Engineer: The target is a DUF3791 domain-containing protein from Treponema: MNESMQITFMQLRIIRMFAQKMNNSISQAASLLYENGALNFIRQCFDSLHLEGDEGVYEDVERFLNAKGVTVNA

The starting antibody Fv, with each chain numbered sequentially, is: VH: QVQLQQPGAELVKPGASVKVSCKASGYTITNDFMYWVKQRPGQGLEWIGRIYPDGGWINYNQKFKGKATLTVDKSSSTAYMQLSSLTSEDSAVYYCAIMILTPYIDYSYWGQGTSVTVSS VL: DIVMTQSQKFMSTSVGDRVSVTCKASQNVDNYVAWYQQKPGQSPKALIYSASNRVSGVPDRFTGSGSGTDFTLTISNVQSEDLAEYFCQQTDWSRNTFGAGTKLELK

Analyst: All structures and outcomes here are computed from models of the binding interface, not measured.

Engineer: What happens with heavy Asp32 to Asn, heavy Thr102 to Leu and light Trp93 to Ser?

Analyst: That mutant comes out behind the starting design in the prediction. Originally, heavy Asp32 hydrogen-bonds to target Ser48, heavy Thr102 rests against target Asp47, and light Trp93 has no consistent partner. The mutant cannot be placed reliably on the target, so its contacts are unknown.

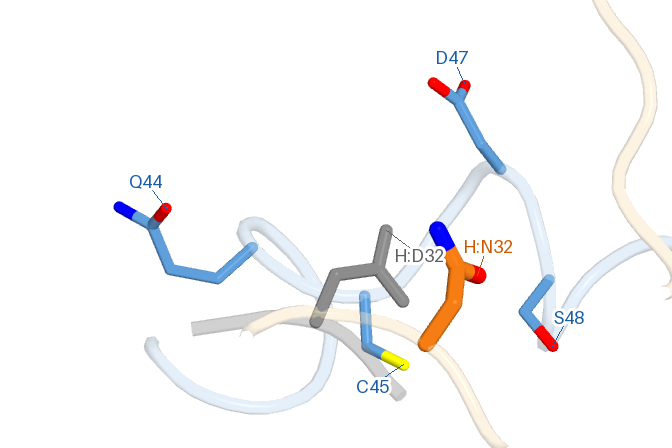
Heavy Asp32 to Asn near target Asp47 and Ser48, with the old side chain gray, the new one orange and target residues blue. Each close-up shows one of several predicted models, with close polar atoms joined by dashes; the description keeps to bonds found in a majority of the models.

Engineer: How about heavy Leu101 to Tyr, light Ser50 to Gly and light Ser94 to Thr?

Analyst: Together they are expected to hurt badly. In the starting design, heavy Leu101 makes a hydrophobic contact with target Leu51, light Ser50 grazes target His50 and Leu51, and light Ser94 hydrogen-bonds to target Glu59. No dependable model shows what replaces these contacts.

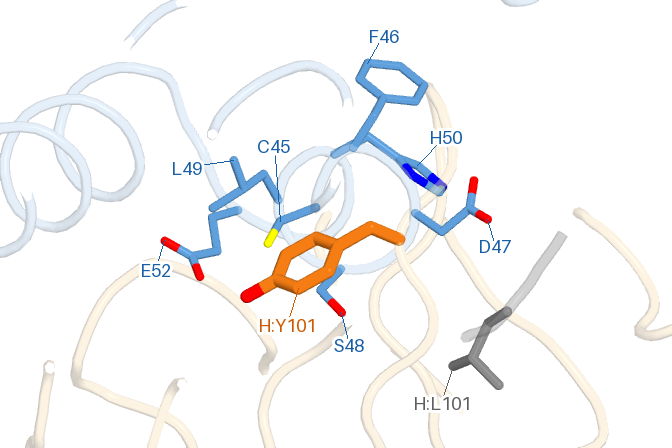
Heavy Leu101 to Tyr, overlaid on the earlier pose, near target Phe46, Asp47 and His50.

Engineer: And Asp32 to Asn, Ile100 to Thr and Thr102 to Gly, all in the heavy chain?

Analyst: The prediction puts this mutant behind. Heavy Ile100 and Thr102 both lie against target Asp47, so smaller side chains might lose that packing, but the new arrangement is too uncertain to tell.

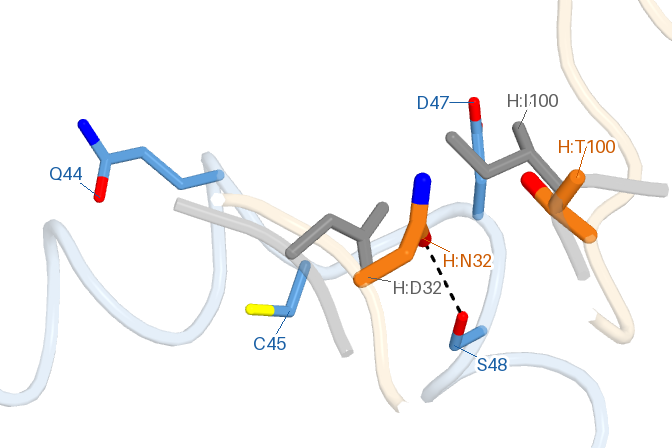
Heavy Asp32 to Asn and Ile100 to Thr beside target Cys45, Asp47 and Ser48.

Engineer: What of heavy Tyr107 to Phe, light Ser50 to Ala and light Trp93 to Ser?

Analyst: It comes out far behind, with no trustworthy pose. Neither aromatic residue touches the target consistently beforehand, and light Ser50 only skims it, so the contacts don't explain the drop.

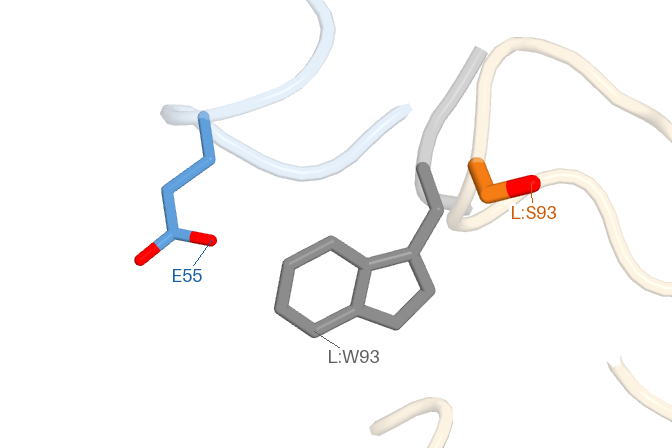
Light Trp93 to Ser, overlaid on the earlier pose, near target Glu55.

Engineer: How do heavy Trp57 to Tyr, heavy Ile100 to Thr and light Asp92 to Ser fare?

Analyst: They come out about level, so the starting design remains the current lead. In a shifted pose, heavy Tyr57 keeps tryptophan's packing against target Asp60 and Arg63, adds Phe41 and Phe64, and hydrogen-bonds to Asp60. Light Ser92 gains backbone hydrogen bonds with target Gly53 and Gly56. Heavy Thr100 scarcely reaches target Asp47, which may offset those gains.

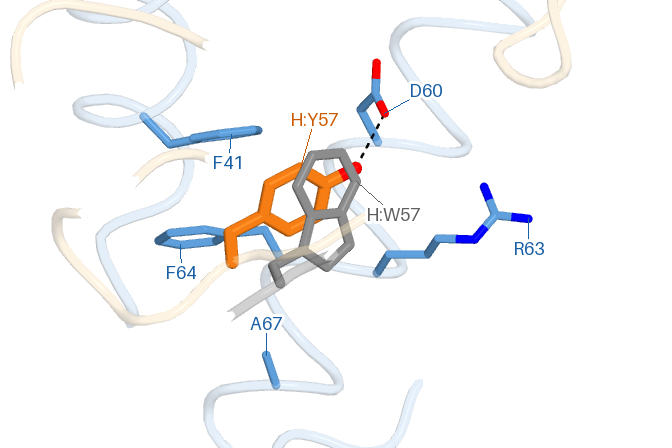
Heavy Trp57 to Tyr among target Phe41, Asp60, Arg63 and Phe64.

Engineer: Suppose heavy Trp57 to Tyr comes with heavy Met99 to Lys and light Thr91 to Ser?

Analyst: That combination comes out ahead and becomes the current lead. The pose shifts, and heavy Tyr57 sets its ring against target Phe41, Arg63 and Phe64 while bonding to Asp60, a plausible match for a partly aromatic, partly charged patch. Heavy Lys99 lies against target Leu51, whereas methionine only brushes Ser48. Light Ser91 preserves the hydrogen bond to target Leu51's backbone. The tyrosine also appears in the level mutant, so it cannot take sole credit.

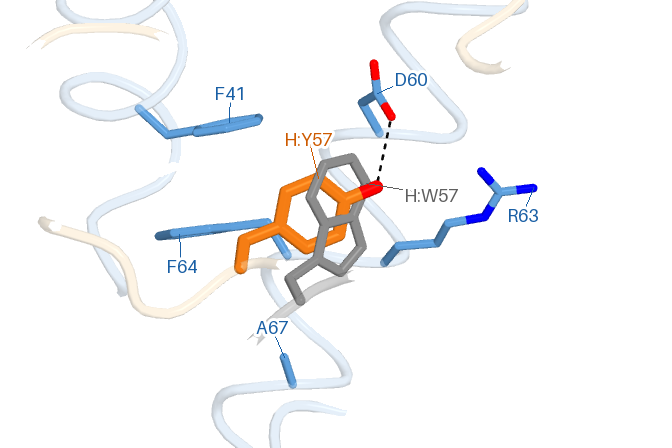
Heavy Trp57 to Tyr with target Phe41, Asp60, Arg63, Phe64 and Ala67.

Engineer: From there, what about heavy Tyr35 to Leu, heavy Leu101 to Ser and light Ser94 to Asp?

Analyst: These are expected to hurt a great deal. In the current lead, heavy Tyr35 hydrogen-bonds to target Ser48, light Ser94 bonds to target Arg63, and heavy Leu101 makes only glancing contact. Leucine lacks tyrosine's hydroxyl, and the new aspartate might be repelled by target Glu59 and Asp60, though without a reliable pose this is conjecture.

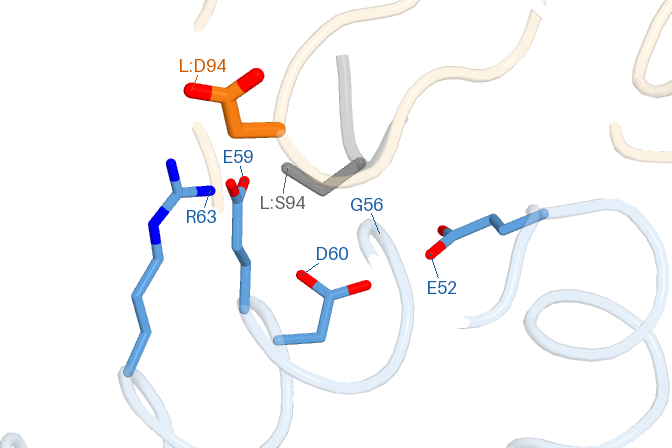
Light Ser94 to Asp, overlaid on the earlier pose, near target Glu59, Asp60 and Arg63.

Engineer: What do heavy Asp32 to Gln, heavy Lys99 to Asp and light Tyr32 to Val do?

Analyst: They leave the mutant behind in the prediction, and it sits differently on the target. Heavy Gln32 trades aspartate's hydrogen bonds with target Gln44, Asp47 and Ser48 for a faint contact with Lys68. Heavy Asp99 loses target Leu51. Light Val32 merely grazes target Arg43, whereas tyrosine's broad ring covers Leu51, Glu52 and Gly53.

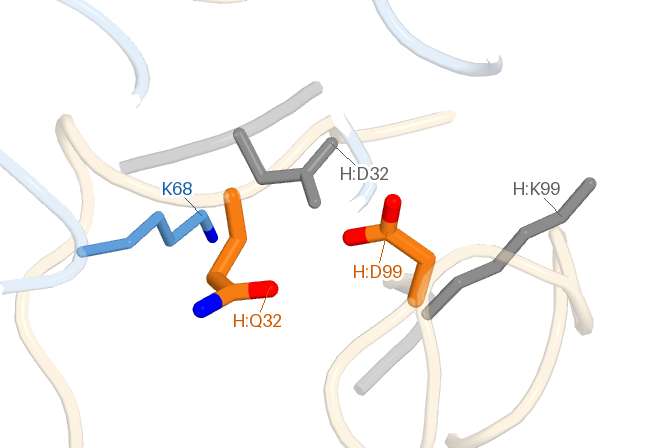
Heavy Asp32 to Gln and Lys99 to Asp, with the old binder overlaid on the new pose and target Lys68 drawn.

Engineer: And heavy Asp32 to Tyr, heavy Tyr52 to Lys and heavy Ile100 to Thr?

Analyst: This one falls far behind the current lead and yields no dependable pose. Heavy Tyr52 normally nestles against target Phe41, Gln44 and Cys45, an uncharged patch that may suit a ring better than lysine. A bulky residue at heavy 32 could also disrupt the hydrogen bonds there.

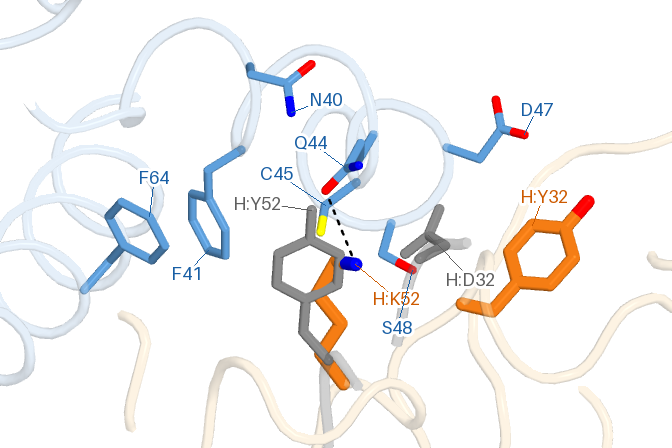
Heavy Tyr52 to Lys and Asp32 to Tyr near target Phe41, Gln44, Cys45 and Ser48.

Engineer: How does the heavy chain take Asp32 to Asn, Tyr57 to Leu and Leu101 to His?

Analyst: The set is expected to hurt. Heavy Asn32 retains only a hydrogen bond to target Ser48, perhaps because an amide accepts backbone hydrogen bonds less well than a carboxylate. Heavy Leu57 loses target Phe64 and the bond to Asp60. Heavy His101 gains packing with target His50 and Leu51 and a backbone bond to Asp47, apparently too little to compensate.

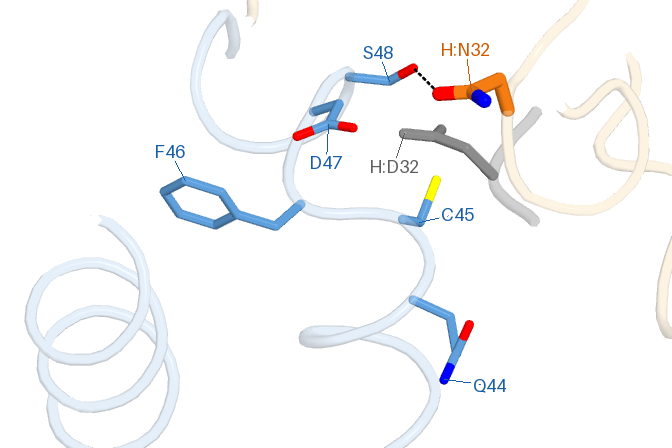
Heavy Asp32 to Asn beside target Gln44, Cys45, Asp47 and Ser48.

Engineer: What about heavy Leu101 to Tyr, light Asp30 to Gly and light Asp92 to Tyr?

Analyst: They are expected to help, and all three join the current lead. Where leucine hardly reaches, heavy Tyr101 spreads over target Phe46, Asp47 and His50, and its backbone bonds to Asp47. Light Tyr92 keeps a backbone bond with target Gly53 and adds packing and a hydrogen bond with Glu55. Light 30 has no stable contact either way, though shedding two negative charges may suit this acidic surface. Heavy Tyr101 also features in an earlier mutant that falls far behind, so any benefit may depend on context.

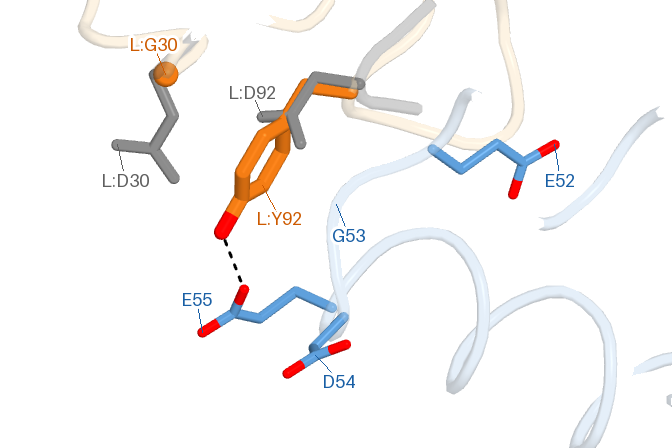
Light Asp92 to Tyr and Asp30 to Gly near target Glu52, Gly53, Asp54 and Glu55.

Engineer: And heavy Ile100 to Lys, heavy Asp106 to Thr and light Asn96 to His?

Analyst: This mutant comes out ahead in the prediction and takes over as the current lead. Light His96 hydrogen-bonds to target Glu52, where asparagine has no regular partner. The heavy positions remain marginal, with Lys100 near target Asp47 and Thr106 near target His50 and Leu51. Elsewhere, heavy Tyr52 and Asn59 gain hydrogen bonds to target Gln44 and Asp60, respectively. The new bonds and the more positive charge may both contribute.

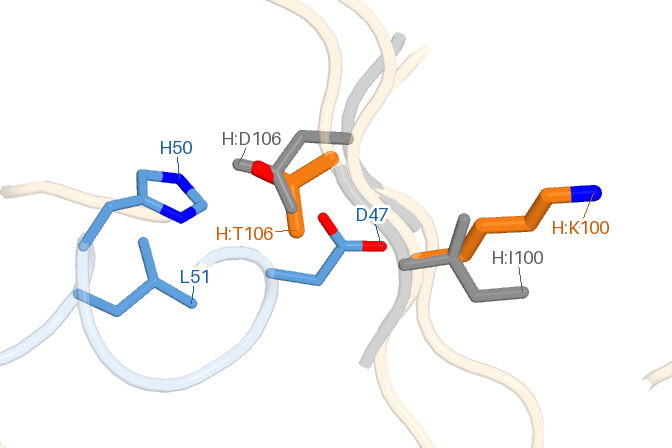
Heavy Asp106 to Thr and Ile100 to Lys near target Asp47, His50 and Leu51.

Engineer: What follows from heavy Gly55 to Leu, heavy Pro103 to Arg and light Trp93 to Thr?

Analyst: The prediction places it behind. Light Trp93 by now lies across target Glu55 and Glu59, and the smaller threonine loses most of that contact, while light Tyr92 loses its bond to target Glu55. Those losses may be the cause, since heavy 55 only skims target Phe64 either way and heavy Arg103 gives up just a faint touch on target Glu3.

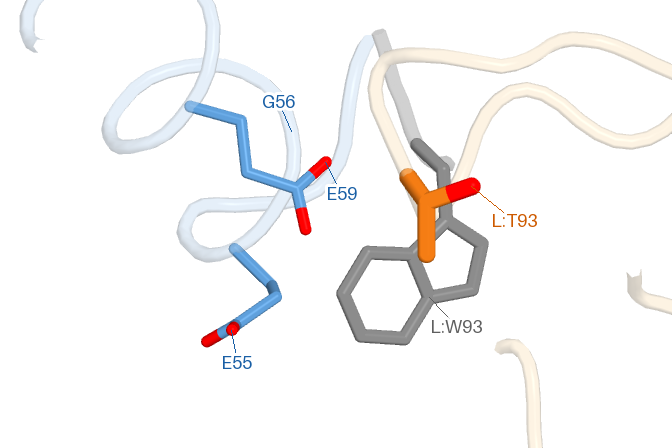
Light Trp93 to Thr beside target Glu55, Gly56 and Glu59.

Engineer: How about heavy Asp32 to Glu, heavy Tyr57 to Ile and light Arg95 to Tyr?

Analyst: That is expected to hurt severely. Heavy Glu32 keeps the charge but loses aspartate's contacts, suggesting that length matters. Heavy Ile57 no longer engages target Asp60, and heavy Tyr52 loses packing with target Gln44 and Phe64. Light Tyr95 removes a positive charge near target Arg63, and heavy Lys100 gains a salt bridge to target Asp47, but these don't rescue the mutant.

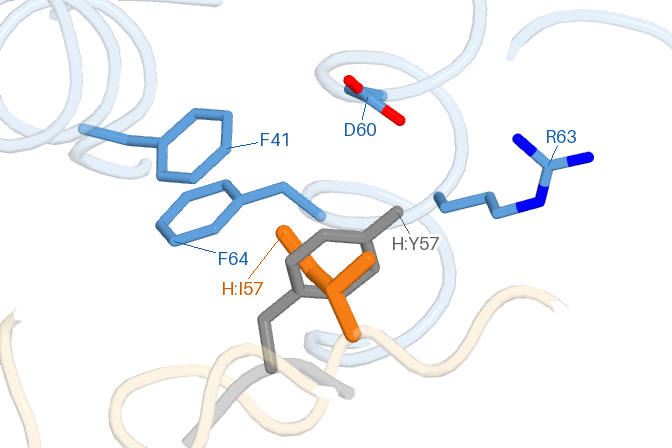
Heavy Tyr57 to Ile among target Phe41, Asp60, Arg63 and Phe64.

Engineer: What happens with heavy Asp32 to Phe, light Tyr32 to Phe and light Ser91 to Asn?

Analyst: The mutant comes out far behind, and its placement is unresolved. Phenylalanine cannot make heavy Asp32's side-chain hydrogen bonds. The light substitutions might also disturb the packing over target Leu51 to Gly53 and the bond to Leu51's backbone, but the effects can't be separated.

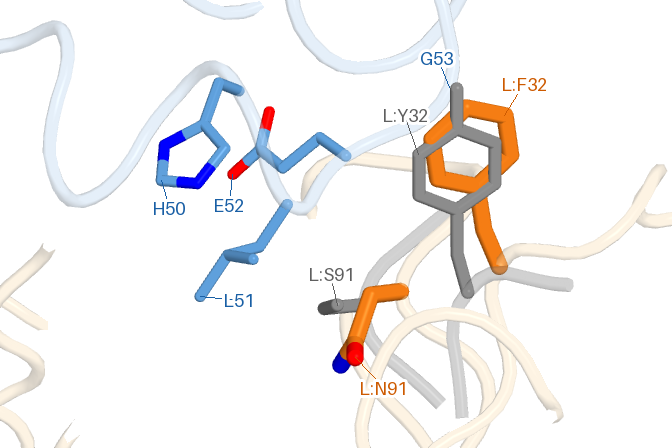
Light Tyr32 to Phe and Ser91 to Asn near target Leu51, Glu52 and Gly53.

Engineer: Which design is best overall?

Analyst: The current lead, which is far ahead of the start in the prediction. It carries heavy Tyr57, Lys99, Lys100, Tyr101 and Thr106, with light Gly30, Ser91, Tyr92 and His96.

Its sequence is: VH: QVQLQQPGAELVKPGASVKVSCKASGYTITNDFMYWVKQRPGQGLEWIGRIYPDGGYINYNQKFKGKATLTVDKSSSTAYMQLSSLTSEDSAVYYCAIKKYTPYITYSYWGQGTSVTVSS VL: DIVMTQSQKFMSTSVGDRVSVTCKASQNVGNYVAWYQQKPGQSPKALIYSASNRVSGVPDRFTGSGSGTDFTLTISNVQSEDLAEYFCQQSYWSRHTFGAGTKLELK

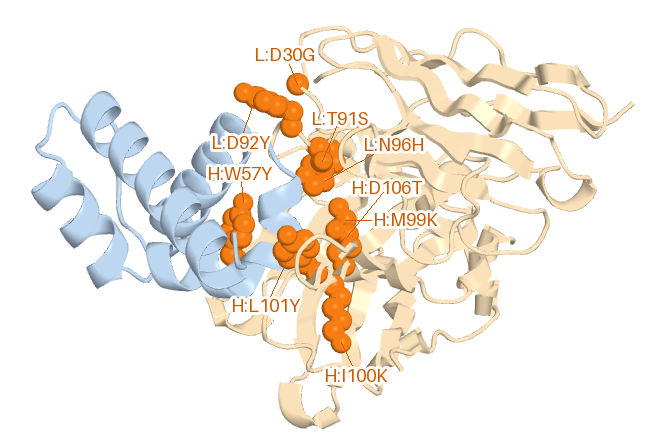
The whole final complex, with the target pale blue, the binder pale orange and side chains that differ from the start as orange spheres.

Engineer: So what does this target want from a binder?

Analyst: No substitution appears alone, so each preference is an inference. The predictions favor aromatic rings at heavy 33, 52 and 57 around target Phe41, Cys45 and Phe64, and tyrosine at heavy 101 over target Phe46, Asp47 and His50. Rings at light 32, 92 and 93 cover the target stretch from Leu51 to Glu59.

They also favor well-placed polar groups. Heavy Asp32 and Tyr35 bond to target Ser48, and light Ser91 to target Leu51's backbone. Heavy Arg50 forms salt bridges with target Glu52 and Asp60, while light Ser94 and His96 bond to target Glu59 and Glu52, respectively. Heavy Lys99 adds packing against target Leu51.

The predictions argue against aliphatic replacements at heavy 57, shrinking the contacting rings, and adding acids at heavy 99 or light 94. Most consistently, they favor keeping the short aspartate at heavy 32, despite its closeness to target Asp47: every mutant that replaces it comes out behind.